Target, a short-chain dehydrogenase: MTGVLVAGSSGGIGGAVIDELARRGIPTLGVDRDTFDVTLPGGAEAAVAHATEILGGVTGVVHAIGMSGRRLGDGPVTECTDEAWAEVHRVNHESVFRLLRAAIPVLGSTGGGAVTVVGSALAHTLDDDFLTVAYASAKGALVPLVRSSAFVGRRFGVRVNLVSPGVVDTPMARRAVESPEVSEQLRHLQPVSGGAQAADSVAKVVCWTLSDEALDLSGAVIPADGGWTLR

Starting design, an 89-residue minibinder: SEKLRELIAEISKLFMKLLREVKEYAEEGDPEAIKEAAKKFKKEAEKILKEGFDSEEDKKFVELYMKVMYNGLLRAIEAELEELKRKKS

Predicted structure:
């Protein structure tokens, strides 16, 4: 038996990925900070070891961990605090590095597989209501991280891709969903989805990148953002 | 192979056991016990490697996995030791 490890399983996108994998008949193991915190030293290795024991073999890994730094002071570059900068990078950027470092060899030991990392449209676009510089920088740094990891991963039979959503209807996007002004903006900013995206729509793209239908796809930066980056 | 799968599972169990011990010793404030966990891993890993392999390719995978887990344990150890120093200062 083999299966997929999902880090960030209690989040909106991570939970939707688990649901979609279940619909596809693919065994999964979800982890979050309460079980195996991949943002901490040794945490990614623990998550991978546990997944190997439970699933019998790991053929896919999803990184769906994300954290807003607004409460810590993330915002325009002239106002972003050192605390927000450091913590946003630790959670949104460094944890991806930690998970890739542990996951690629494990995937290789089961004959290959795929990793998909959840990015953000905010790495690639600007709007006056979305100026969180630490978040944008951390998510932007994932592009070279994923590309380099995909190149190395080829030696292990491992593909690595980045799926970048826009604003998705999840707890992280609560500000946008609850604000009439921002909600109206989202219909304009994300005109393909006509507002905040459904988490299951993003999850289907993530699951596709893990599948045998995507065998030539590695190192890709895939906008799945409801049209935001078209503007 | 069956043997490769068994060895990977043994290494995973060893890692999880020692990581739990590191966390317990950190709660007890025992930095010397924390430091000894890495030596325990190497000693037990050597026993696992003596079980033999079905192929040279399988041996390479087991050695790679051991290296990944050992380095992860070292990082967890270093983090716990730094936290203990911070609490004492």
């Amino acid at each position: 038996m083999t299966g997929v490890l999902v880090a960030g399983s209690s989040g909106g996108i991570g939970g939707a990925v688990i649901d979609e994998l279940a619909r596809r008949g693919i065994p999964t193991l979800g982890v979050d900070r309460d079980t195996f915190d991949v943002t901490l030293p040794g945490g990614a290795e623990a998550a991978v070891a546990h997944a190997t024991e439970i699933l019998g073999g790991v053929t896919g890994v999803v990184h769906a961990i994300g954290m807003s730094g607004r409460r810590l002071g993330d915002g325009p570059v002239t106002e972003c605090t050192d605390e927000a900068w450091a913590e946003v990078h630790r959670v949104n950027h460094e944890s991806v590095f930690r998970l890739l470092r542990a996951a690629i060899p494990v995937l290789g030991s089961t004959g290959g597989g795929a990793v998909t990392v959840v990015g953000s449209a905010l790495a690639h676009t600007l709007d006056d209501d979305f100026l969180t510089v630490a978040y944008a920088s951390a998510k932007g740094a994932l592009v070279p991280l994923v590309r380099s990891s995909a190149f190395v991963g080829r030696r292990f039979g491992v593909r690595v891709n980045l799926v970048s959503p826009g604003v998705v209807d999840t707890p992280m996007a609560r500000r946008a969903v609850e604000s009439p002004e921002v909600s109206e903006q989202l219909r304009h900013l994300q005109p393909v989805s006509g507002g905040a995206q459904a988490a299951d729509s993003v999850a289907k793209v993530v699951c596709w990148t893990l599948s045998d239908e995507a065998l030539d796809l590695s190192g890709a930066v895939i906008p799945a953002d409801g049209g935001w980056t078209l503007r | 192979s069956e043997k490769l799968r068994e060895l990977i599972a043994e290494i995973s169990k060893l890692f999880m056991k020692l990581l739990r011990e590191v966390k317990e010793y950190a709660e007890e404030g025992d930095p010397e016990a924390i430091k000894e966990a890495a030596k325990k891993f190497k000693k037990e890993a050597e026993k696992i490697l003596k079980e033999g392999f079905d192929s040279e390719e399988d041996k390479k995978f087991v050695e790679l996995y051991m290296k990944v887990m050992y380095n992860g344990l070292l990082r967890a150890i270093e983090a716990e030791l730094e936290e203990l120093k911070r609490k004492k200062s």

The site was a mostly helical face of the target. The binder's helix 1 lay over target Phe36, Glu45, Ala46, Ala49 and Glu53. Its helix 3 ran from target Gly108, Ser109 and Phe156, across Ala102, Pro105 and Val106, to Pro41. Structures and binding changes alike came from a model's assessment of each variant, not from measurement.

## Variant 1: position 12

Basically, Ser12 to Gln pushed predicted binding far downward. The binder's serine, in helix 1, had rested against target Ala49, and with glutamine the model found no reliable docking. The longer side chain probably lacked room between the two helices. The starting design remained the current lead.

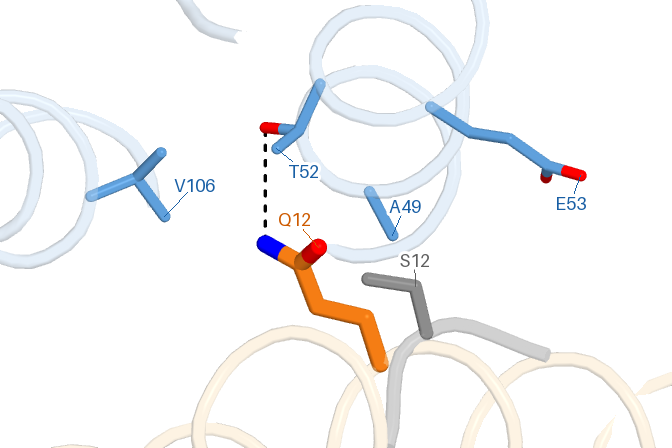
Ser12 to Gln near target Ala49, Thr52, Glu53 and Val106, with the old side chain gray, the new one orange and target residues blue. Throughout, dashed lines are the polar contacts of just the one model drawn; the text goes by what most predictions agree on, which may be fewer bonds.

## Variant 2: position 72

Tried Gly72 to Thr; binding dropped sharply, per the model. This helix 3 glycine had only grazed target Gly42 and Glu45, and the variant had no convincing placement. Such light contact may have marked a gap too narrow for a branched side chain. Glycine was kept.

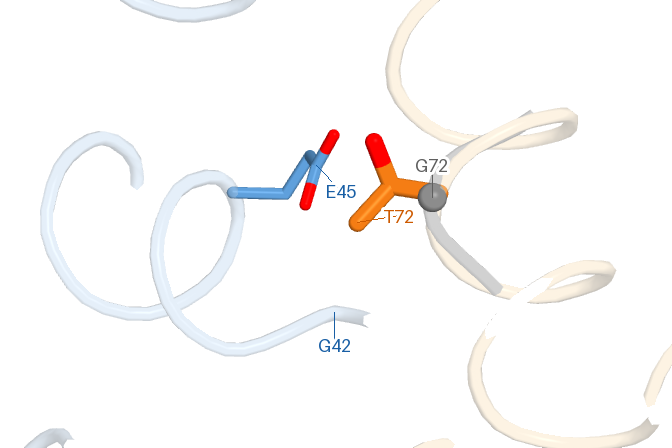
Gly72 to Thr, laid onto the earlier design's pose, beside target Gly42 and Glu45.

## Variant 3: positions 9, 15 and 16

For Ala9 to Asn, Phe15 to Arg and Met16 to Gln, the model expected binding to fall steeply. In helix 1, Ala9 had made no steady contact, but Phe15 had covered target Glu45 and Ala46, and Met16 had covered Phe36, Ala46 and Ala49. No dependable complex emerged. Polar groups on this largely nonpolar patch were a plausible cause, though the mutations were not separated. All were dropped.

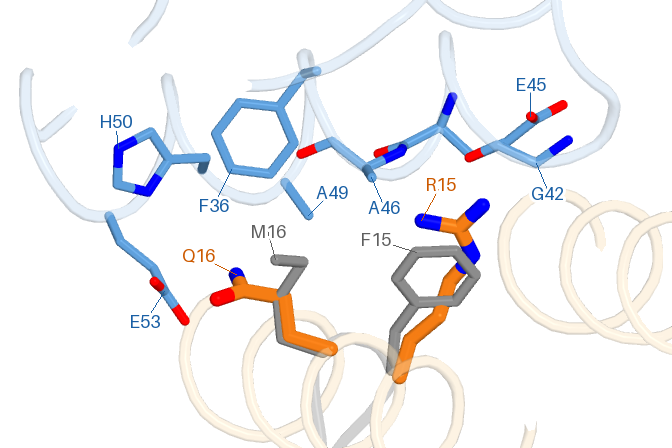
Phe15 to Arg and Met16 to Gln, laid onto the earlier design's pose, near target Phe36, Glu45, Ala46 and Ala49.

## Variant 4: positions 76 and 79

Relative to the current lead, Ala76 to Gln with Ala79 to Ile seemed to strongly disfavor the modelled complex. Late in helix 3, Ala76 had brushed target Pro41 and Gly42, and Ala79 had sat against Pro41. The variant could not be placed with confidence and was discarded. Either glutamine's polarity or isoleucine's branching might have suited this loop poorly.

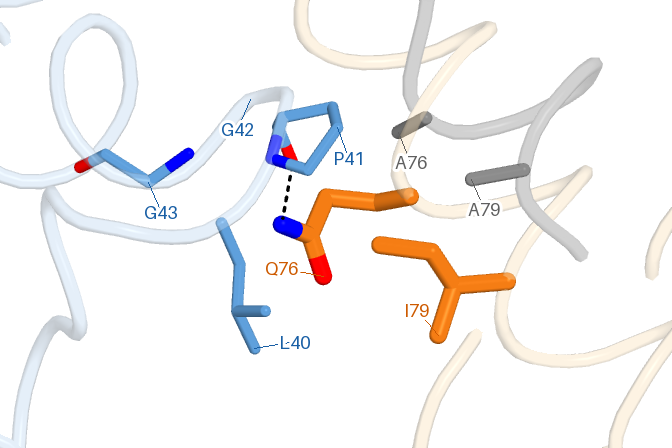
Ala76 to Gln and Ala79 to Ile beside target Leu40, Pro41, Gly42 and Gly43.

## Variant 5: positions 8, 61 and 64

The variant with Ile8 to Leu, Phe61 to Tyr and Leu64 to Phe was predicted to bind more weakly than the current lead. Binder position 8 skimmed target Thr52 either way. In helix 3, Tyr61 kept target Ser109 but lost Gly108, while Phe64 gave up leucine's contacts with Pro105 and Phe156. The larger rings apparently fitted less well, and the lead was unchanged.

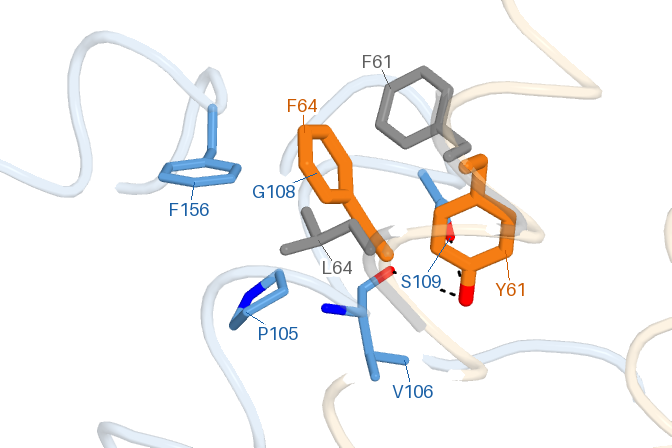
Phe61 to Tyr and Leu64 to Phe near target Pro105, Gly108, Ser109 and Phe156.

## Variant 6: position 13

Basically, Lys13 to Arg pushed predicted binding upward. In helix 1, the lysine had a backbone hydrogen bond to target Glu53, whereas arginine lay against that residue. Its broad, positively charged end may have matched the glutamate better. This became the current lead.

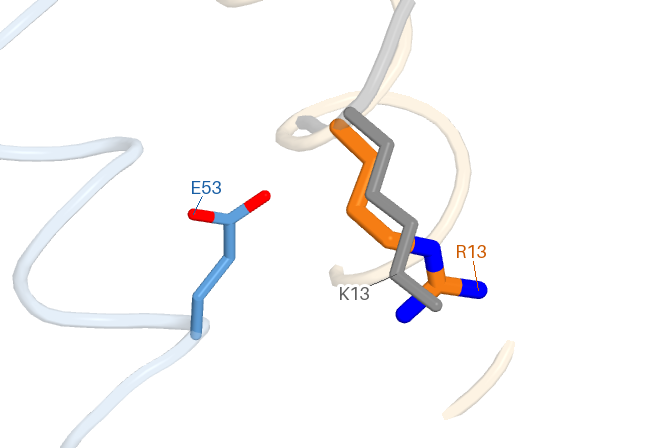
Lys13 to Arg beside target Glu53.

## Variant 7: position 9

Tried Ala9 to Ile; binding rose, per the model. In the current lead, this helix 1 alanine had hardly reached target Thr52. Isoleucine extended to Gly56 in a target loop, and binder Ser12 gained contact with Thr52. The larger nonpolar side chain probably filled spare room at the edge of the site, and it was carried forward.

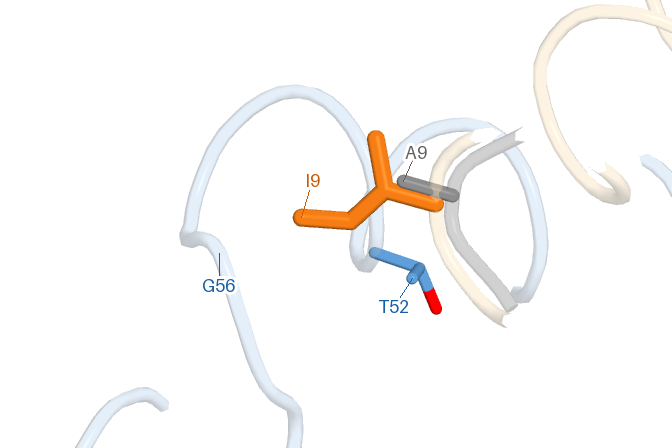
Ala9 to Ile near target Thr52 and Gly56.

## Variant 8: position 76

For Ala76 to Gly, the model expected binding to fall. Both residues only grazed target Pro41 and Gly42, so the contacts did not explain the result. Glycine's flexibility may have made helix 3 less stable. Alanine stayed.

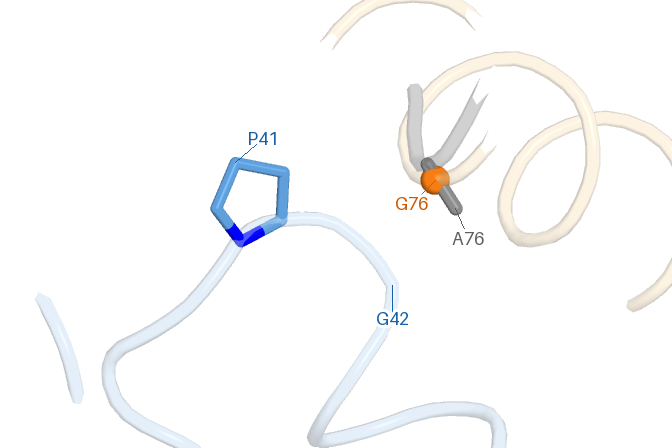
Ala76 to Gly beside target Pro41 and Gly42.

## Variant 9: positions 12 and 16

Relative to the current lead, Ser12 to Asp with Met16 to Phe seemed to heavily disfavor the predicted complex. Binder Ser12 had fitted against target Ala49 and Thr52, and Met16 against Phe36, Ala46 and Ala49. The model settled on no trustworthy arrangement. A buried negative charge near target Glu53, or a rigid ring in methionine's place, could each have been responsible. Neither was kept.

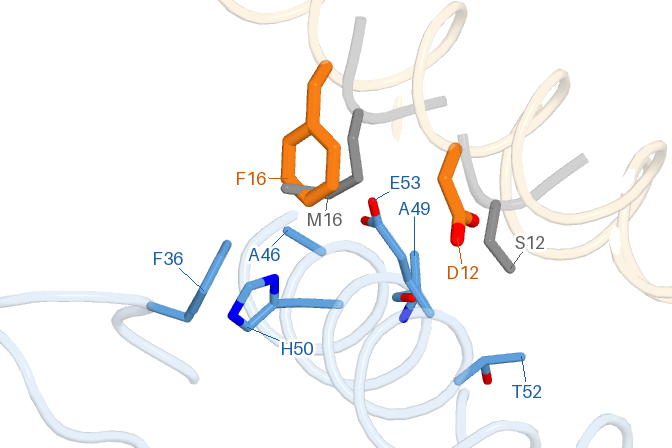
Ser12 to Asp and Met16 to Phe near target Phe36, Ala46, Ala49, Thr52 and Glu53.

## Variant 10: positions 19, 52 and 60

The variant with Leu19 to Tyr, Gly52 to Glu and Lys60 to Glu was expected to bind more strongly than the current lead. In helix 1, Leu19 had scarcely met target Ala46, while tyrosine lay over both Gly42 and Ala46, small residues that leave room for a ring. Binder positions 52, in a loop, and 60, in helix 3, had no steady target contact before or after. Tyrosine was the most visible explanation, but it was not isolated. All three entered the lead.

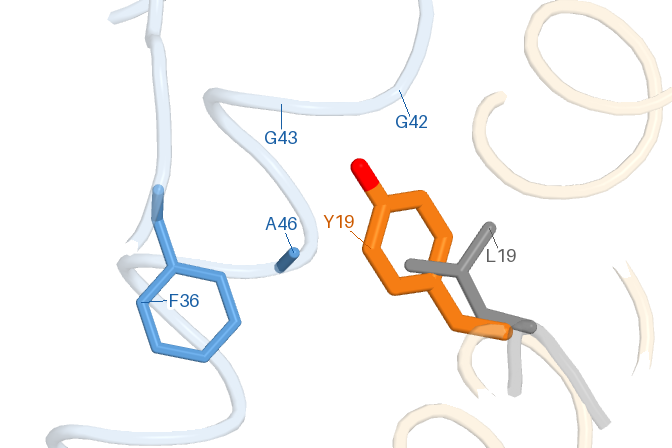
Leu19 to Tyr near target Phe36, Gly42, Gly43 and Ala46.

## Variant 11: positions 4, 16 and 69

Basically, Leu4 to Pro, Met16 to Tyr and Met69 to Tyr together pushed modelled binding far downward. Proline, which tends to disrupt helices, lost the binder leucine's contact with target Ser109. Tyr16 kept target Phe36 and His50 but left Ala46 and Ala49, and binder Phe15 also lost Ala49. In helix 3, Tyr69 retained target Glu45, added Val48 and Val106, and hydrogen bonded to the Ala102 backbone. Those gains apparently could not offset poorer seating of helix 1, and the variant was dropped.

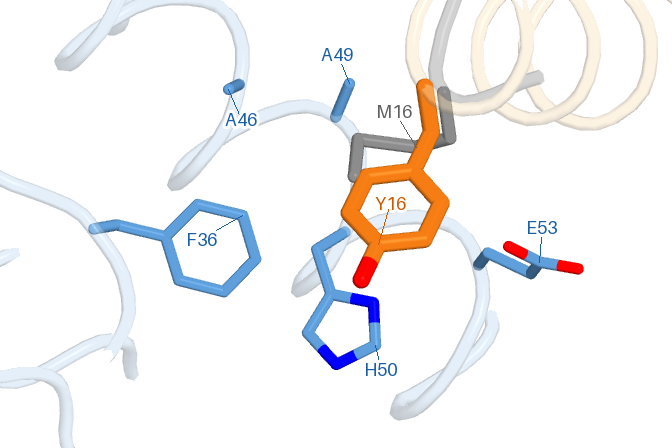
Met16 to Tyr near target Phe36, Ala46, Ala49, His50 and Glu53.

## Variant 12: positions 16 and 61

Tried Met16 to Leu with Phe61 to Ile; binding rose, per the model. Leu16 kept methionine's contacts with target Phe36, Ala46, Ala49 and His50, and Ile61 kept phenylalanine's with Gly108, Ser109 and Phe156. Elsewhere, binder Glu60 formed a salt bridge with target Arg155, Tyr65 reached target Pro105 and Met69 reached target Val48, although Phe15 lost target Ala49. The compact side chains may have let helix 3 settle closer. The pair became part of the lead, with neither individually credited.

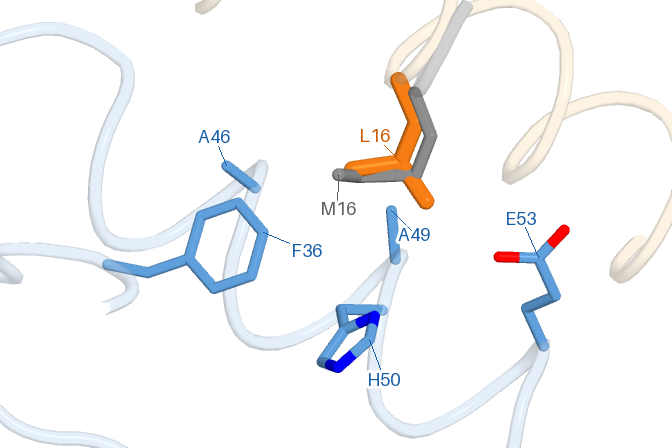
Met16 to Leu among target Phe36, Ala46, Ala49, His50 and Glu53.

## Variant 13: positions 64 and 72

For Leu64 to Glu with Gly72 to Ala, the model expected binding to fall. Binder Leu64 had packed against target Pro105 and Phe156, but glutamate only brushed Phe156. Ala72 made firmer contact with target Glu45 than glycine had, and binder Arg75 gained target Arg101. However, the Glu60 salt bridge disappeared, as did binder Leu4's contact with target Ser109 and Ile61's with target Gly108. A charge on a nonpolar patch was the likelier cause, though alanine could have contributed. The lead stood.

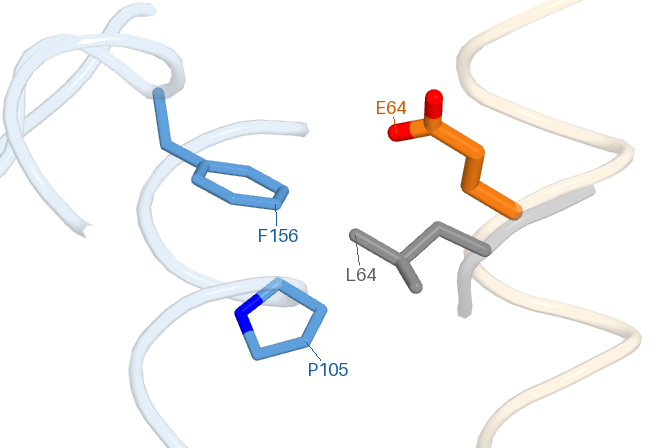
Leu64 to Glu beside target Pro105 and Phe156.

## Variant 14: positions 8 and 68

Relative to the current lead, Ile8 to Ala with Val68 to Ile seemed to leave the predicted complex about as favorable. Binder position 8 went from packing against target Ser109 to grazing it and Thr52. In helix 3, Ile68 added target Arg101 and Pro105 to valine's contact with Ala102, and binder Arg5 reached target Gly57 and Thr110. Gains and losses may have cancelled. Neither mutation was adopted.

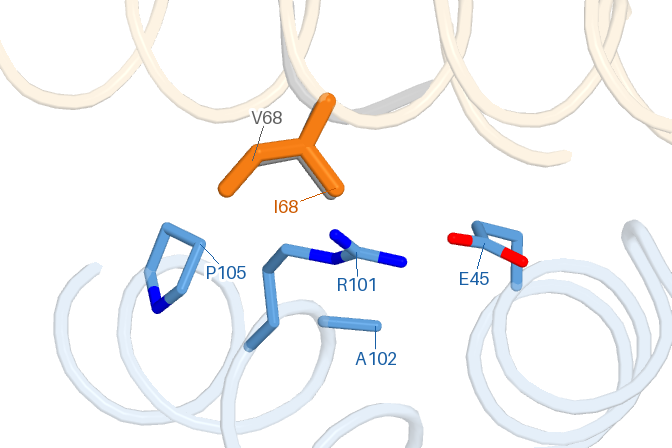
Val68 to Ile near target Glu45, Arg101, Ala102 and Pro105.

## Variant 15: position 76

The Ala76 to Leu variant was predicted to bind on par with the current lead. Like alanine, leucine only skimmed target Pro41 and Gly42, while binder Tyr19 gained target Phe36. Bulk alone therefore seemed an unlikely problem at position 76, but it brought no benefit. Alanine was retained.

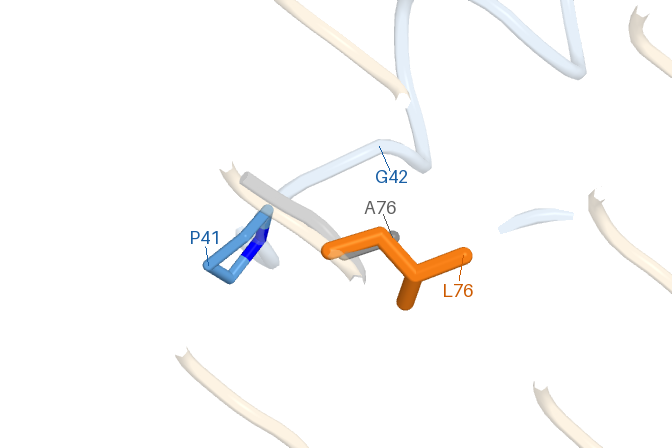
Ala76 to Leu beside target Pro41 and Gly42.

## Variant 16: position 57

Basically, Glu57 to Leu left predicted binding about where it was. The binder's helix 3 glutamate had no steady partner, whereas leucine met target Phe156. The pairing was chemically suitable but perhaps too peripheral to matter. It was not carried forward.

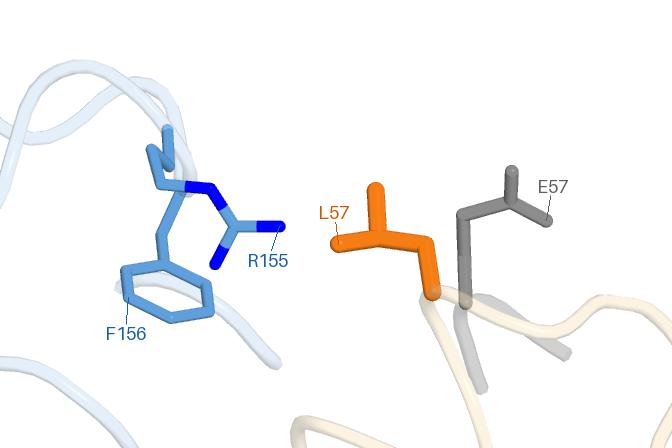
Glu57 to Leu near target Arg155 and Phe156.

## Variant 17: positions 4, 33 and 76

Tried Leu4 to Ala, Ala33 to Gly and Ala76 to Leu; binding held steady, per the model. Binder position 4 lost target Ser109, position 33 in helix 2 remained without a steady contact, and position 76 still grazed target Pro41 and Gly42. Binder Tyr19 traded target Gly42 for Phe36, and Ile61 gained target Pro105. Leu4's contact appeared dispensable in this combination. The lead did not change.

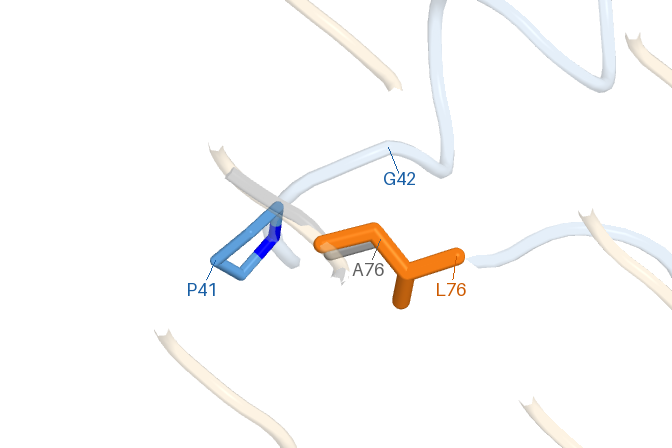
Ala76 to Leu near target Pro41 and Gly42.

## The final design

The best design was variant 12, which had a confidently modelled interface and far stronger predicted binding than the start. It carried Ala9 to Ile, Lys13 to Arg, Met16 to Leu, Leu19 to Tyr, Gly52 to Glu, Lys60 to Glu and Phe61 to Ile.

Final sequence: SEKLRELIIEISRLFLKLYREVKEYAEEGDPEAIKEAAKKFKKEAEKILKEEFDSEEDKEIVELYMKVMYNGLLRAIEAELEELKRKKS

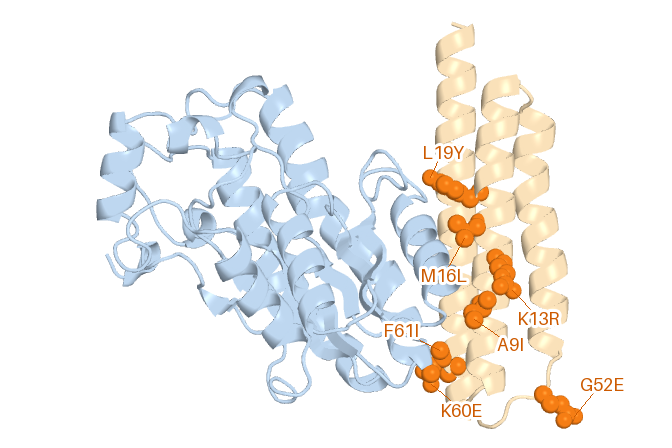
The whole final complex, with the target pale blue, the binder pale orange and side chains that differ from the start as orange spheres.

## What this target wants

The predictions favored close, mostly nonpolar packing from two binder helices. On helix 1, that meant a small Ser12 against target Ala49 and Thr52, Phe15 over Glu45 and Ala46, and an aliphatic Leu16 among Phe36, Ala46, Ala49 and His50. Larger side chains suited the ends of this patch, with binder Ile9 at target Gly56 and Tyr19 over Gly42 and Ala46.

On helix 3, the favored design put aliphatic Ile61 and Leu64 on the target surface formed by Pro105, Gly108, Ser109 and Phe156. Binder Tyr65, Val68 and Met69 covered target Pro105, Val106, Ala102, Glu45 and Val48, while Gly72 and Ala79 stayed small beside the Pro41 and Gly42 loop. Complementary charges bordered the interface: binder Arg13, Glu60 and Arg75 formed salt bridges with target Glu53, Arg155 and Glu45, respectively, although Arg75 also lay near the like charges of target Arg98 and Arg101.

The clearest things to avoid, by prediction, were glutamine at binder position 12, threonine at 72 and glycine at 76, each tested alone. Polar or charged replacements at 15, 16 and 64, aspartate at 12, aromatic rings at 16 and 64, and proline at 4 also fared poorly, but only in combinations. Extra contact at the rim, as with Leu57, was not enough by itself to raise predicted binding.